# A nanobody against the acyl carrier protein of Sporichthya

The starting design is a 123-residue nanobody that sits on the acyl carrier protein of Sporichthya mainly through CDR2 and CDR3. Its structures and the effects on binding described here are plausible, but all are computed rather than measured. Numbering runs sequentially along each chain, not by an antibody scheme.

Target sequence: MTTDARISADAEVLDVVRRLITEVVGEEYLLDLEIGRETSFEDDLEMESIEFVKFGSRLTAHYGGGVDFAAFLADKDLDEIIEMRVGTVVDYVIAATS

Starting nanobody: QVQLQESGGGLVQAGGSLRLSCAASERTDSIKAMGWFRQAPGREREFLAQITWKLGRTYYAESVKDRTTISRDNAKNTVYLEMNNLNADDTGIYFCAAAESMGLLGGIDFDYWGQGTQVTVSS

Folding the sequences together gives this model.
Amino acid sequence: MTTDARISADAEVLDVVRRLITEVVGEEYLLDLEIGRETSFEDDLEMESIEFVKFGSRLTAHYGGGVDFAAFLADKDLDEIIEMRVGTVVDYVIAATS
Amino acid sequence: QVQLQESGGGLVQAGGSLRLSCAASERTDSIKAMGWFRQAPGREREFLAQITWKLGRTYYAESVKDRTTISRDNAKNTVYLEMNNLNADDTGIYFCAAAESMGLLGGIDFDYWGQGTQVTVSS
């Protein structure tokens, strides 16, 4: 994968992730927040478990059989999940779909 | 250490409204959400509402969501509860609570509790 192709893939996946987060959290709460790779699901987006599951389900539905968010989380300990940032999800999707 | 102080309780007429406030003595960077609970005589403590601190996202118990509003004032480290159309079943002690985590894996656990303020609804 070339540097330009990776930058494009990062941007495309990040845009999808932003849209799915917005659907779960609600656009009205995100007007002053720019979602980027460093955005934390817990600390910045204030997601709780139901919303995080909903986000994961939408992500899996969008990308299909190559992406299984529940399986992705199953290999992680609690601290890794609690501290998870948007960029970690983007990297997972790129790896799973490339 | 976070300390929570409720105010605004007292005697309220049926059909009236309550307006409670809860000031945190000092909000640390660790507080992620605040909420309101109540306890009627002889019953268990009941969740009413919660609000997240950064984004102000709100959640309400189904039984009260049509007449209840939670809000916050970050500058004053204060959360508010408004409840309208009160009846005798709303009598009880109302507690403010604060949480240090959002509970990404299991829901919010409230770590700090106020002493409570009595609300009594007269007919």

In CDR2, T52, W53, K54 and L55 gather around E46, a loop residue of the target, while K54 and R57 form salt bridges with target D44 and E51. In CDR3, M102 lies against target E42 and E46, and L104 and L105 meet a hydrophobic patch made of target M47, F52, L78, I81 and I82. CDR1 adds a salt bridge from K32 to target D43. Each variant is made from the working design, the best so far, and compared with it.

## The acidic stretch and the hydrophobic patch

The first variant combines Y59→F and L104→M. Y59 hydrogen-bonds to target E51, and L104 touches target E42, M47, F52 and I81, with a backbone hydrogen bond to S49. Predicted binding is essentially unchanged, and the starting design stays. F59 only grazes target E48 and E51, while M104 rests against F41, E42 and F52. The tyrosine hydroxyl seems dispensable, and flexible methionine a passable substitute for leucine.

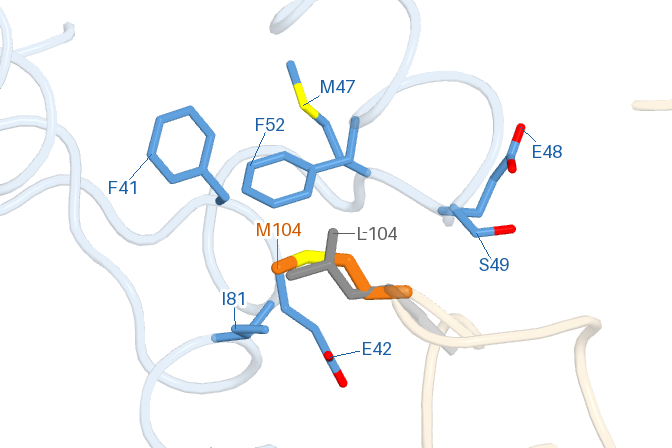
L104→M near target F41, E42, M47 and F52, with the old side chain gray, the new one orange and target residues blue. Each close-up shows one of several predicted models, with close polar atoms joined by dashes; only those that persist from model to model count as bonds in the text.

Next come L55→H and R57→P. L55 lies against target L45 and E46. R57 runs along target V25 and Y29, hydrogen-bonds to the backbone of L45 and E46, and pairs with E51. Predicted affinity decreases sharply, and no reliable binding arrangement emerges. Proline cannot supply arginine's reach or charge, though histidine may share the blame.

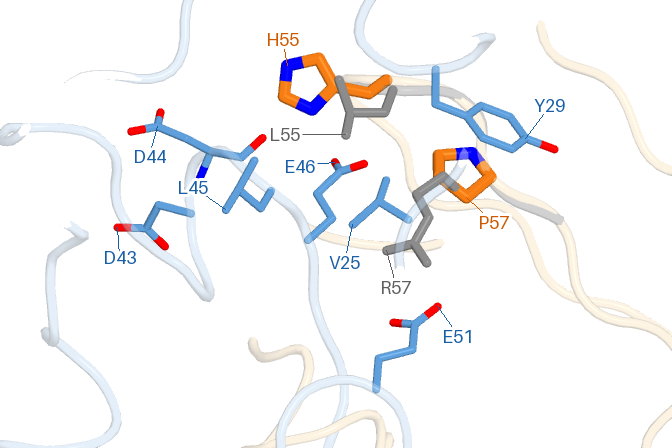
L55→H and R57→P laid onto the earlier design's pose, near target V25, Y29, L45, E46 and E51.

L105→I stands alone, changing a leucine that touches target L78, I81 and I82. It is predicted to boost binding and enters the working design. I105 keeps target L78 and I81, and its neighbor L104 gains F41. Moving the branch closer to the backbone may let the two side chains settle better into the patch.

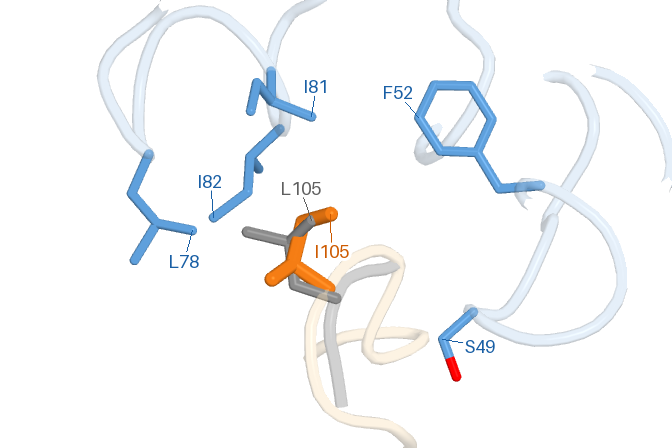
L105→I beside target F52, L78, I81 and I82.

R57→K is paired with M102→I. The arginine spans target V25, Y29 and E51; the methionine touches target E42 and E46, with a backbone hydrogen bond to E42. Predicted binding is improved, and both are carried forward. K57 preserves arginine's interactions and also lies against target E46, and I102 extends to target E48, although binder K32 loses its salt bridge. Retained charge and closer packing could explain the gain, but neither replacement can be credited separately.

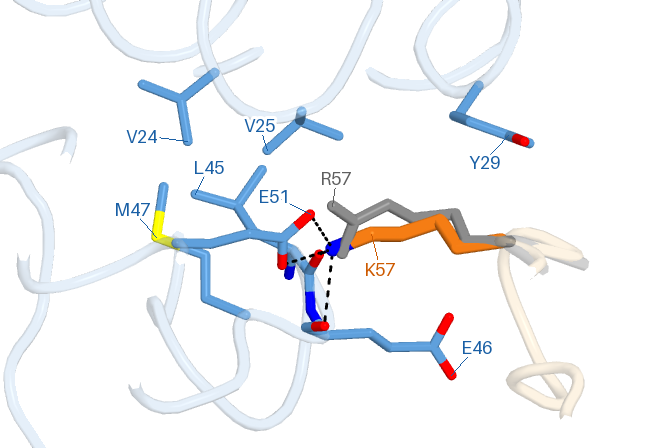
R57→K among target V25, Y29, L45, E46 and E51.

In the working design, L104 now contacts target F41, E42, M47, F52, I81 and I82. The single replacement L104→F is predicted to diminish binding. F104 merely brushes target S49, binder G103 loses its backbone hydrogen bond to that serine, and I105 leaves target I81. The rigid ring apparently does not fit where leucine did, so hydrophobicity alone is not enough.

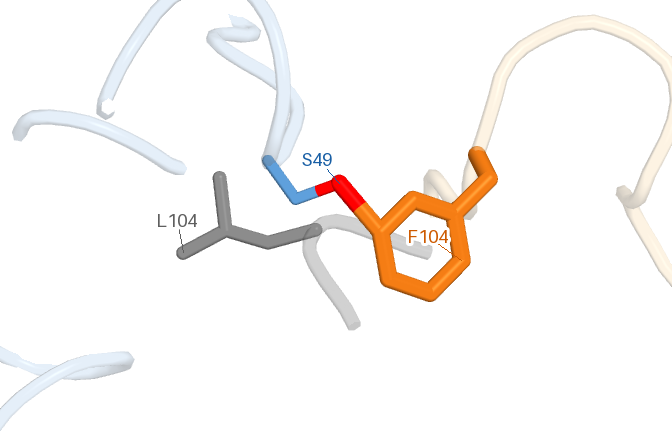
L104→F near target S49, with the old binder laid onto the new pose.

## Around the target's E46 loop

L55→T and I102→L alter residues that both touch target E46, with L55 also meeting L45, and I102 meeting E42 and E48. Predicted binding is greatly reduced, and the nanobody's placement becomes uncertain. Threonine is shorter and more polar than leucine, and leucine branches differently from isoleucine; either change might unsettle the grip on this loop.

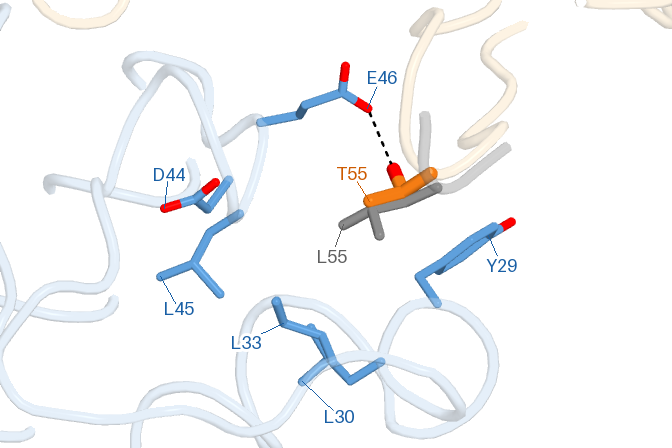
L55→T near target Y29, L30, L45 and E46.

K57→F and I102→K remove the lysine paired with target E51 and put another where isoleucine lies against target E42, E46 and E48. The result is a steep fall in predicted affinity, with no trustworthy model of the complex. Although net charge is preserved, an amine at 102 probably cannot make up for the salt bridge and hydrogen bonds given up at 57.

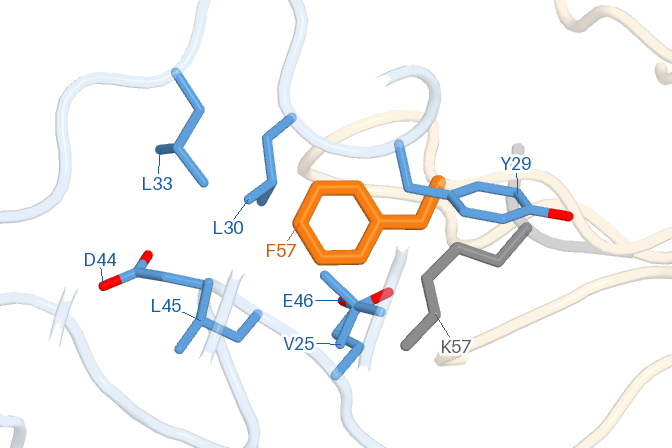
K57→F near target V25, Y29, L45 and E46.

The following variant has K57→I and L104→V, replacing the link to target E51 and the leucine seated against target F41, M47 and F52. Together they are predicted to diminish binding severely, and the docking is unresolved. Both side chains are shorter, and isoleucine has no charge, so both CDRs may lose their hold.

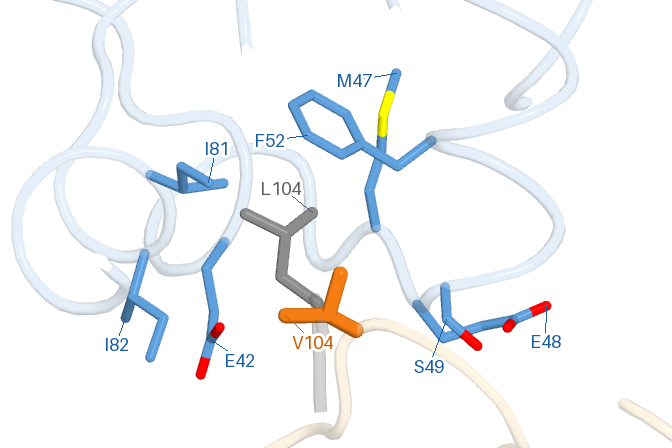
L104→V laid onto the earlier design's pose, near target E42, M47, F52, I81 and I82.

L55→Q and K57→Y change two residues in contact with target L45 and E46, the lysine also reaching V25, Y29 and E51. Predicted binding is much reduced, without a dependable pose to inspect. Both newcomers can donate hydrogen bonds, but that seems a poor exchange for a hydrophobic leucine and a charged amine.

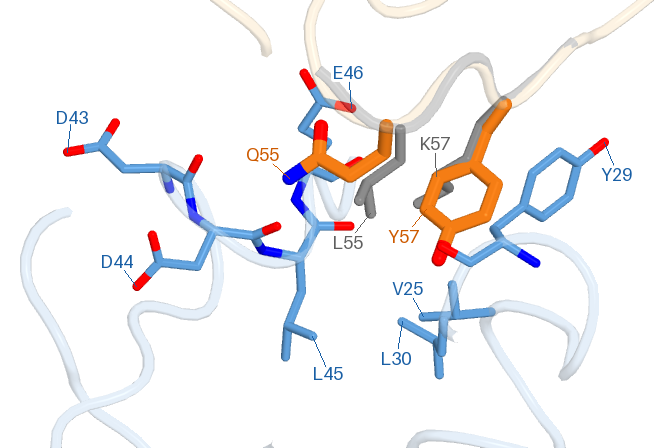
K57→Y and L55→Q laid onto the earlier design's pose, near target V25, Y29, L45 and E46.

K54→H comes with L55→I. K54 forms a salt bridge with target D44, hydrogen-bonds to the backbone of D43 and lies along E46, while L55 covers L45 and E46. Predicted affinity decreases substantially. I55 keeps leucine's contacts and adds target Y29, but H54 retains only its backbone hydrogen bond to E46, and K57 slips off target V25. The shorter, largely neutral histidine is the likelier cause, though it is not tested alone.

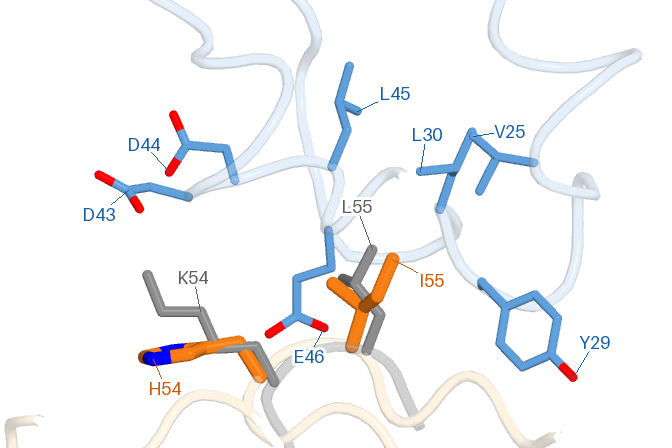
L55→I and K54→H beside target Y29, D43, D44, L45 and E46.

## The CDR3 tip and the CDR2 turn

L104→T and G106→A replace the leucine in the target's hydrophobic patch and a glycine that skims target S49. Predicted binding is reduced. T104 has only glancing contact with target E48 and S49, and A106 makes no lasting contact. Binder K32 regains target D43, but that apparently cannot offset withdrawal from the patch, for which threonine is probably too small and polar.

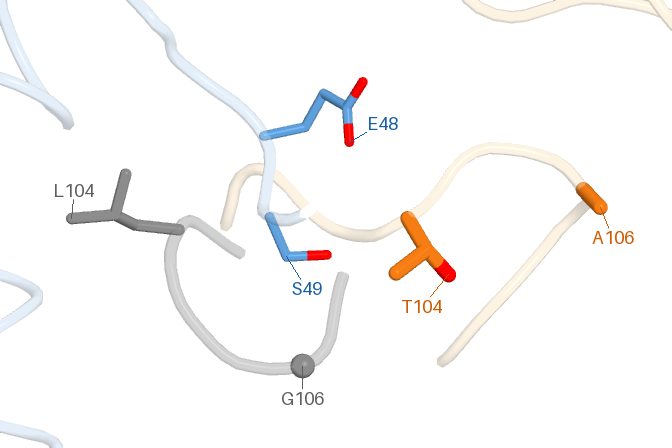
L104→T and G106→A near target E48 and S49, with the old binder laid onto the new pose.

L55→A and I105→V shorten side chains that touch, respectively, target L45 and E46 and target I81. This pair is predicted to diminish binding markedly. V105 still meets target I81 and reaches L78, whereas A55 keeps just its backbone hydrogen bond to E46, and K54 loses its bond to the backbone of target D43. The contacts point toward position 55, where leucine may also brace the neighboring lysine.

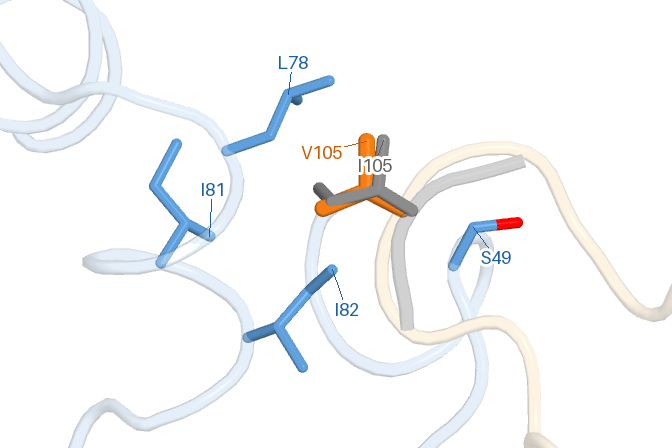
I105→V beside target L78, I81 and I82.

T52→I and L55→G both act at target E46, to which T52 hydrogen-bonds and against which L55 rests. Predicted affinity decreases heavily, and no convincing complex forms in the model. Losing threonine's hydroxyl and leucine's whole side chain plausibly leaves the glutamate poorly held.

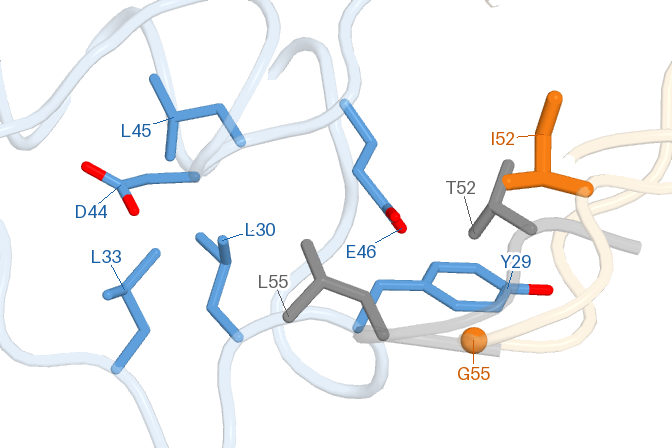
L55→G and T52→I near target Y29, D44, L45 and E46.

I102→F and L104→R enlarge the residue lying on target E42, E46 and E48 and the one facing target F41, M47 and F52. There is a large drop in predicted binding. F102 keeps isoleucine's partners, but R104 touches only target L78, and I105 loses I81, even as K32 recovers its salt bridge. The target is acidic, yet this nonpolar patch seems a poor place for a charge.

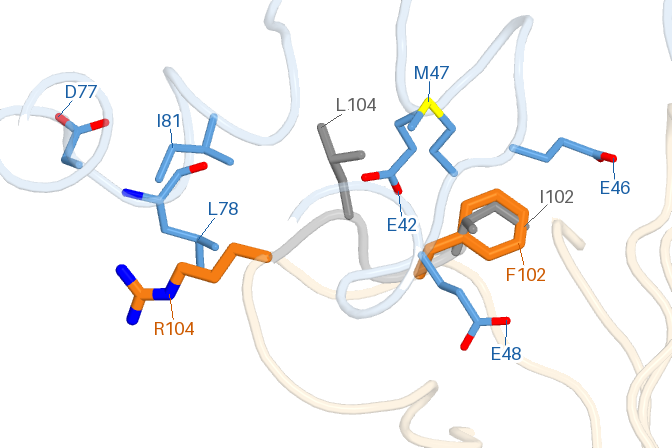
L104→R and I102→F near target E42, E46, M47, L78 and I81, with the old binder laid onto the new pose.

K54→V and L104→N replace the partner of target D44 and the main occupant of the hydrophobic patch. Predicted binding is strongly reduced. V54 stays on target E46 but gives up D43 and D44. N104 trades the patch for a hydrogen bond to target S49, I105 shifts from target I81 to E48, and K32 again pairs with D43. Each loop appears to have the wrong chemistry for its site.

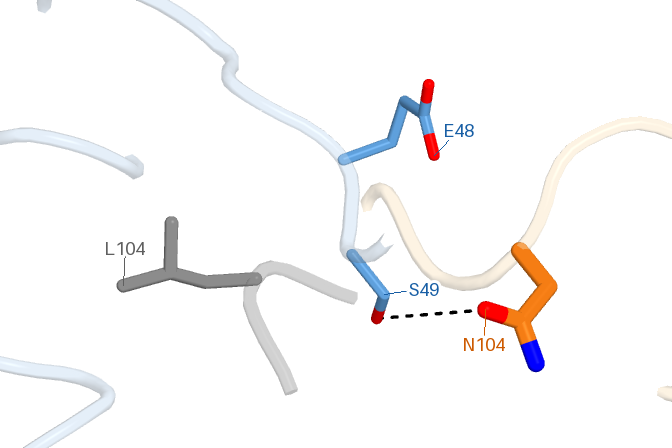
L104→N near target E48 and S49, with the old binder laid onto the new pose.

## The margins of the interface

S101→H and I105→M change a serine that grazes target E42 and the isoleucine on target I81. Predicted affinity decreases. H101 remains peripheral, M105 reaches target F52 and L78 as well as I81, and L104 gains a backbone hydrogen bond with target S49. These contacts do not explain the loss.

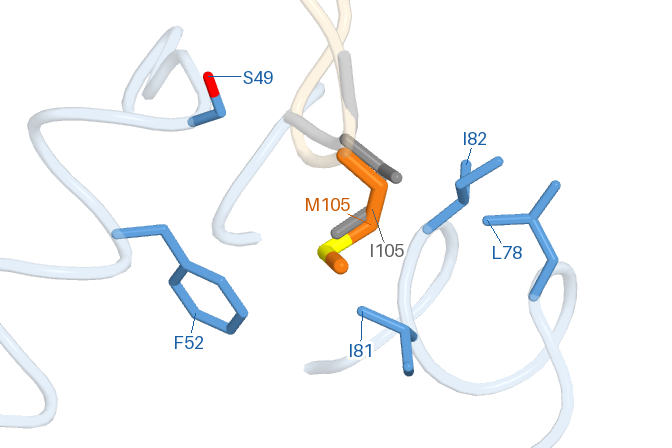
I105→M beside target F52, L78, I81 and I82.

Y59→K is combined with I108→L. Y59 rests against target E48 and hydrogen-bonds to E51, while I108 has no persistent target contact. The variant is predicted to boost binding, and both replacements are kept. K59 forms a salt bridge with target E48, binder Q50 gains a hydrogen bond to the same glutamate, and L108 touches it lightly. Better pairing of this carboxylate is the likely reason, though L108 may contribute.

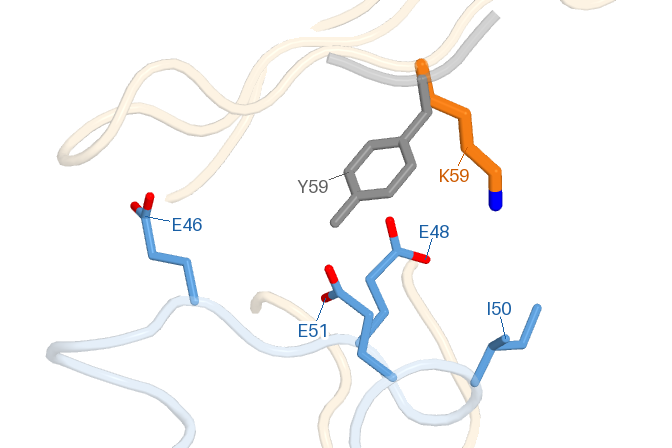
Y59→K near target E46, E48 and E51.

## What this target wants

That last variant is the best overall. It carries R57→K, Y59→K, M102→I, L105→I and I108→L, with a confidently modelled interface and predicted binding greatly improved over the start.

Final nanobody: QVQLQESGGGLVQAGGSLRLSCAASERTDSIKAMGWFRQAPGREREFLAQITWKLGKTKYAESVKDRTTISRDNAKNTVYLEMNNLNADDTGIYFCAAAESIGLIGGLDFDYWGQGTQVTVSS

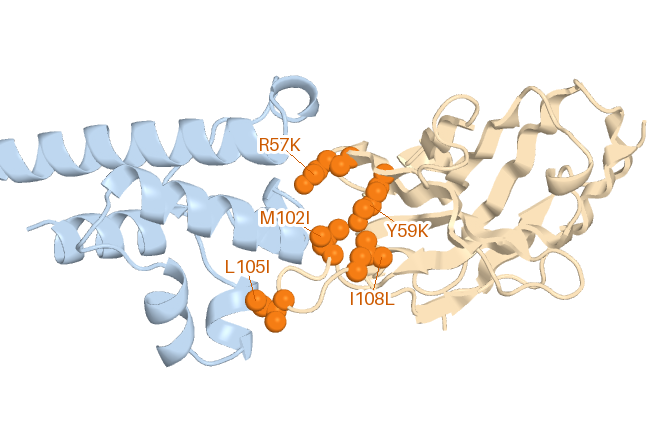
The final complex, with the target pale blue, the binder pale orange and side chains that differ from the start as orange spheres.

The predictions favor long, positive side chains in CDR2, each facing a carboxylate: K54 with target D44, K57 with E51 and K59 with E48. Between them, target E46 is held by the hydroxyl of T52, the CDR2 backbone and the side chain of L55. Every variant that changes L55, changes K54 or removes the charge at 57 has much weaker predicted binding, although each also carries a second replacement.

In CDR3, the predictions favor aliphatic side chains of particular shapes. I102 lies across target E42 and the E46 to E48 loop. L104 fills the patch around target F41, M47, F52, I81 and I82, with methionine apparently tolerated, and isoleucine is preferred to leucine at 105, against target L78 and I81. They argue against aromatic, short, polar or charged residues at 104, and against giving up that patch for a peripheral salt bridge such as the one from binder K32.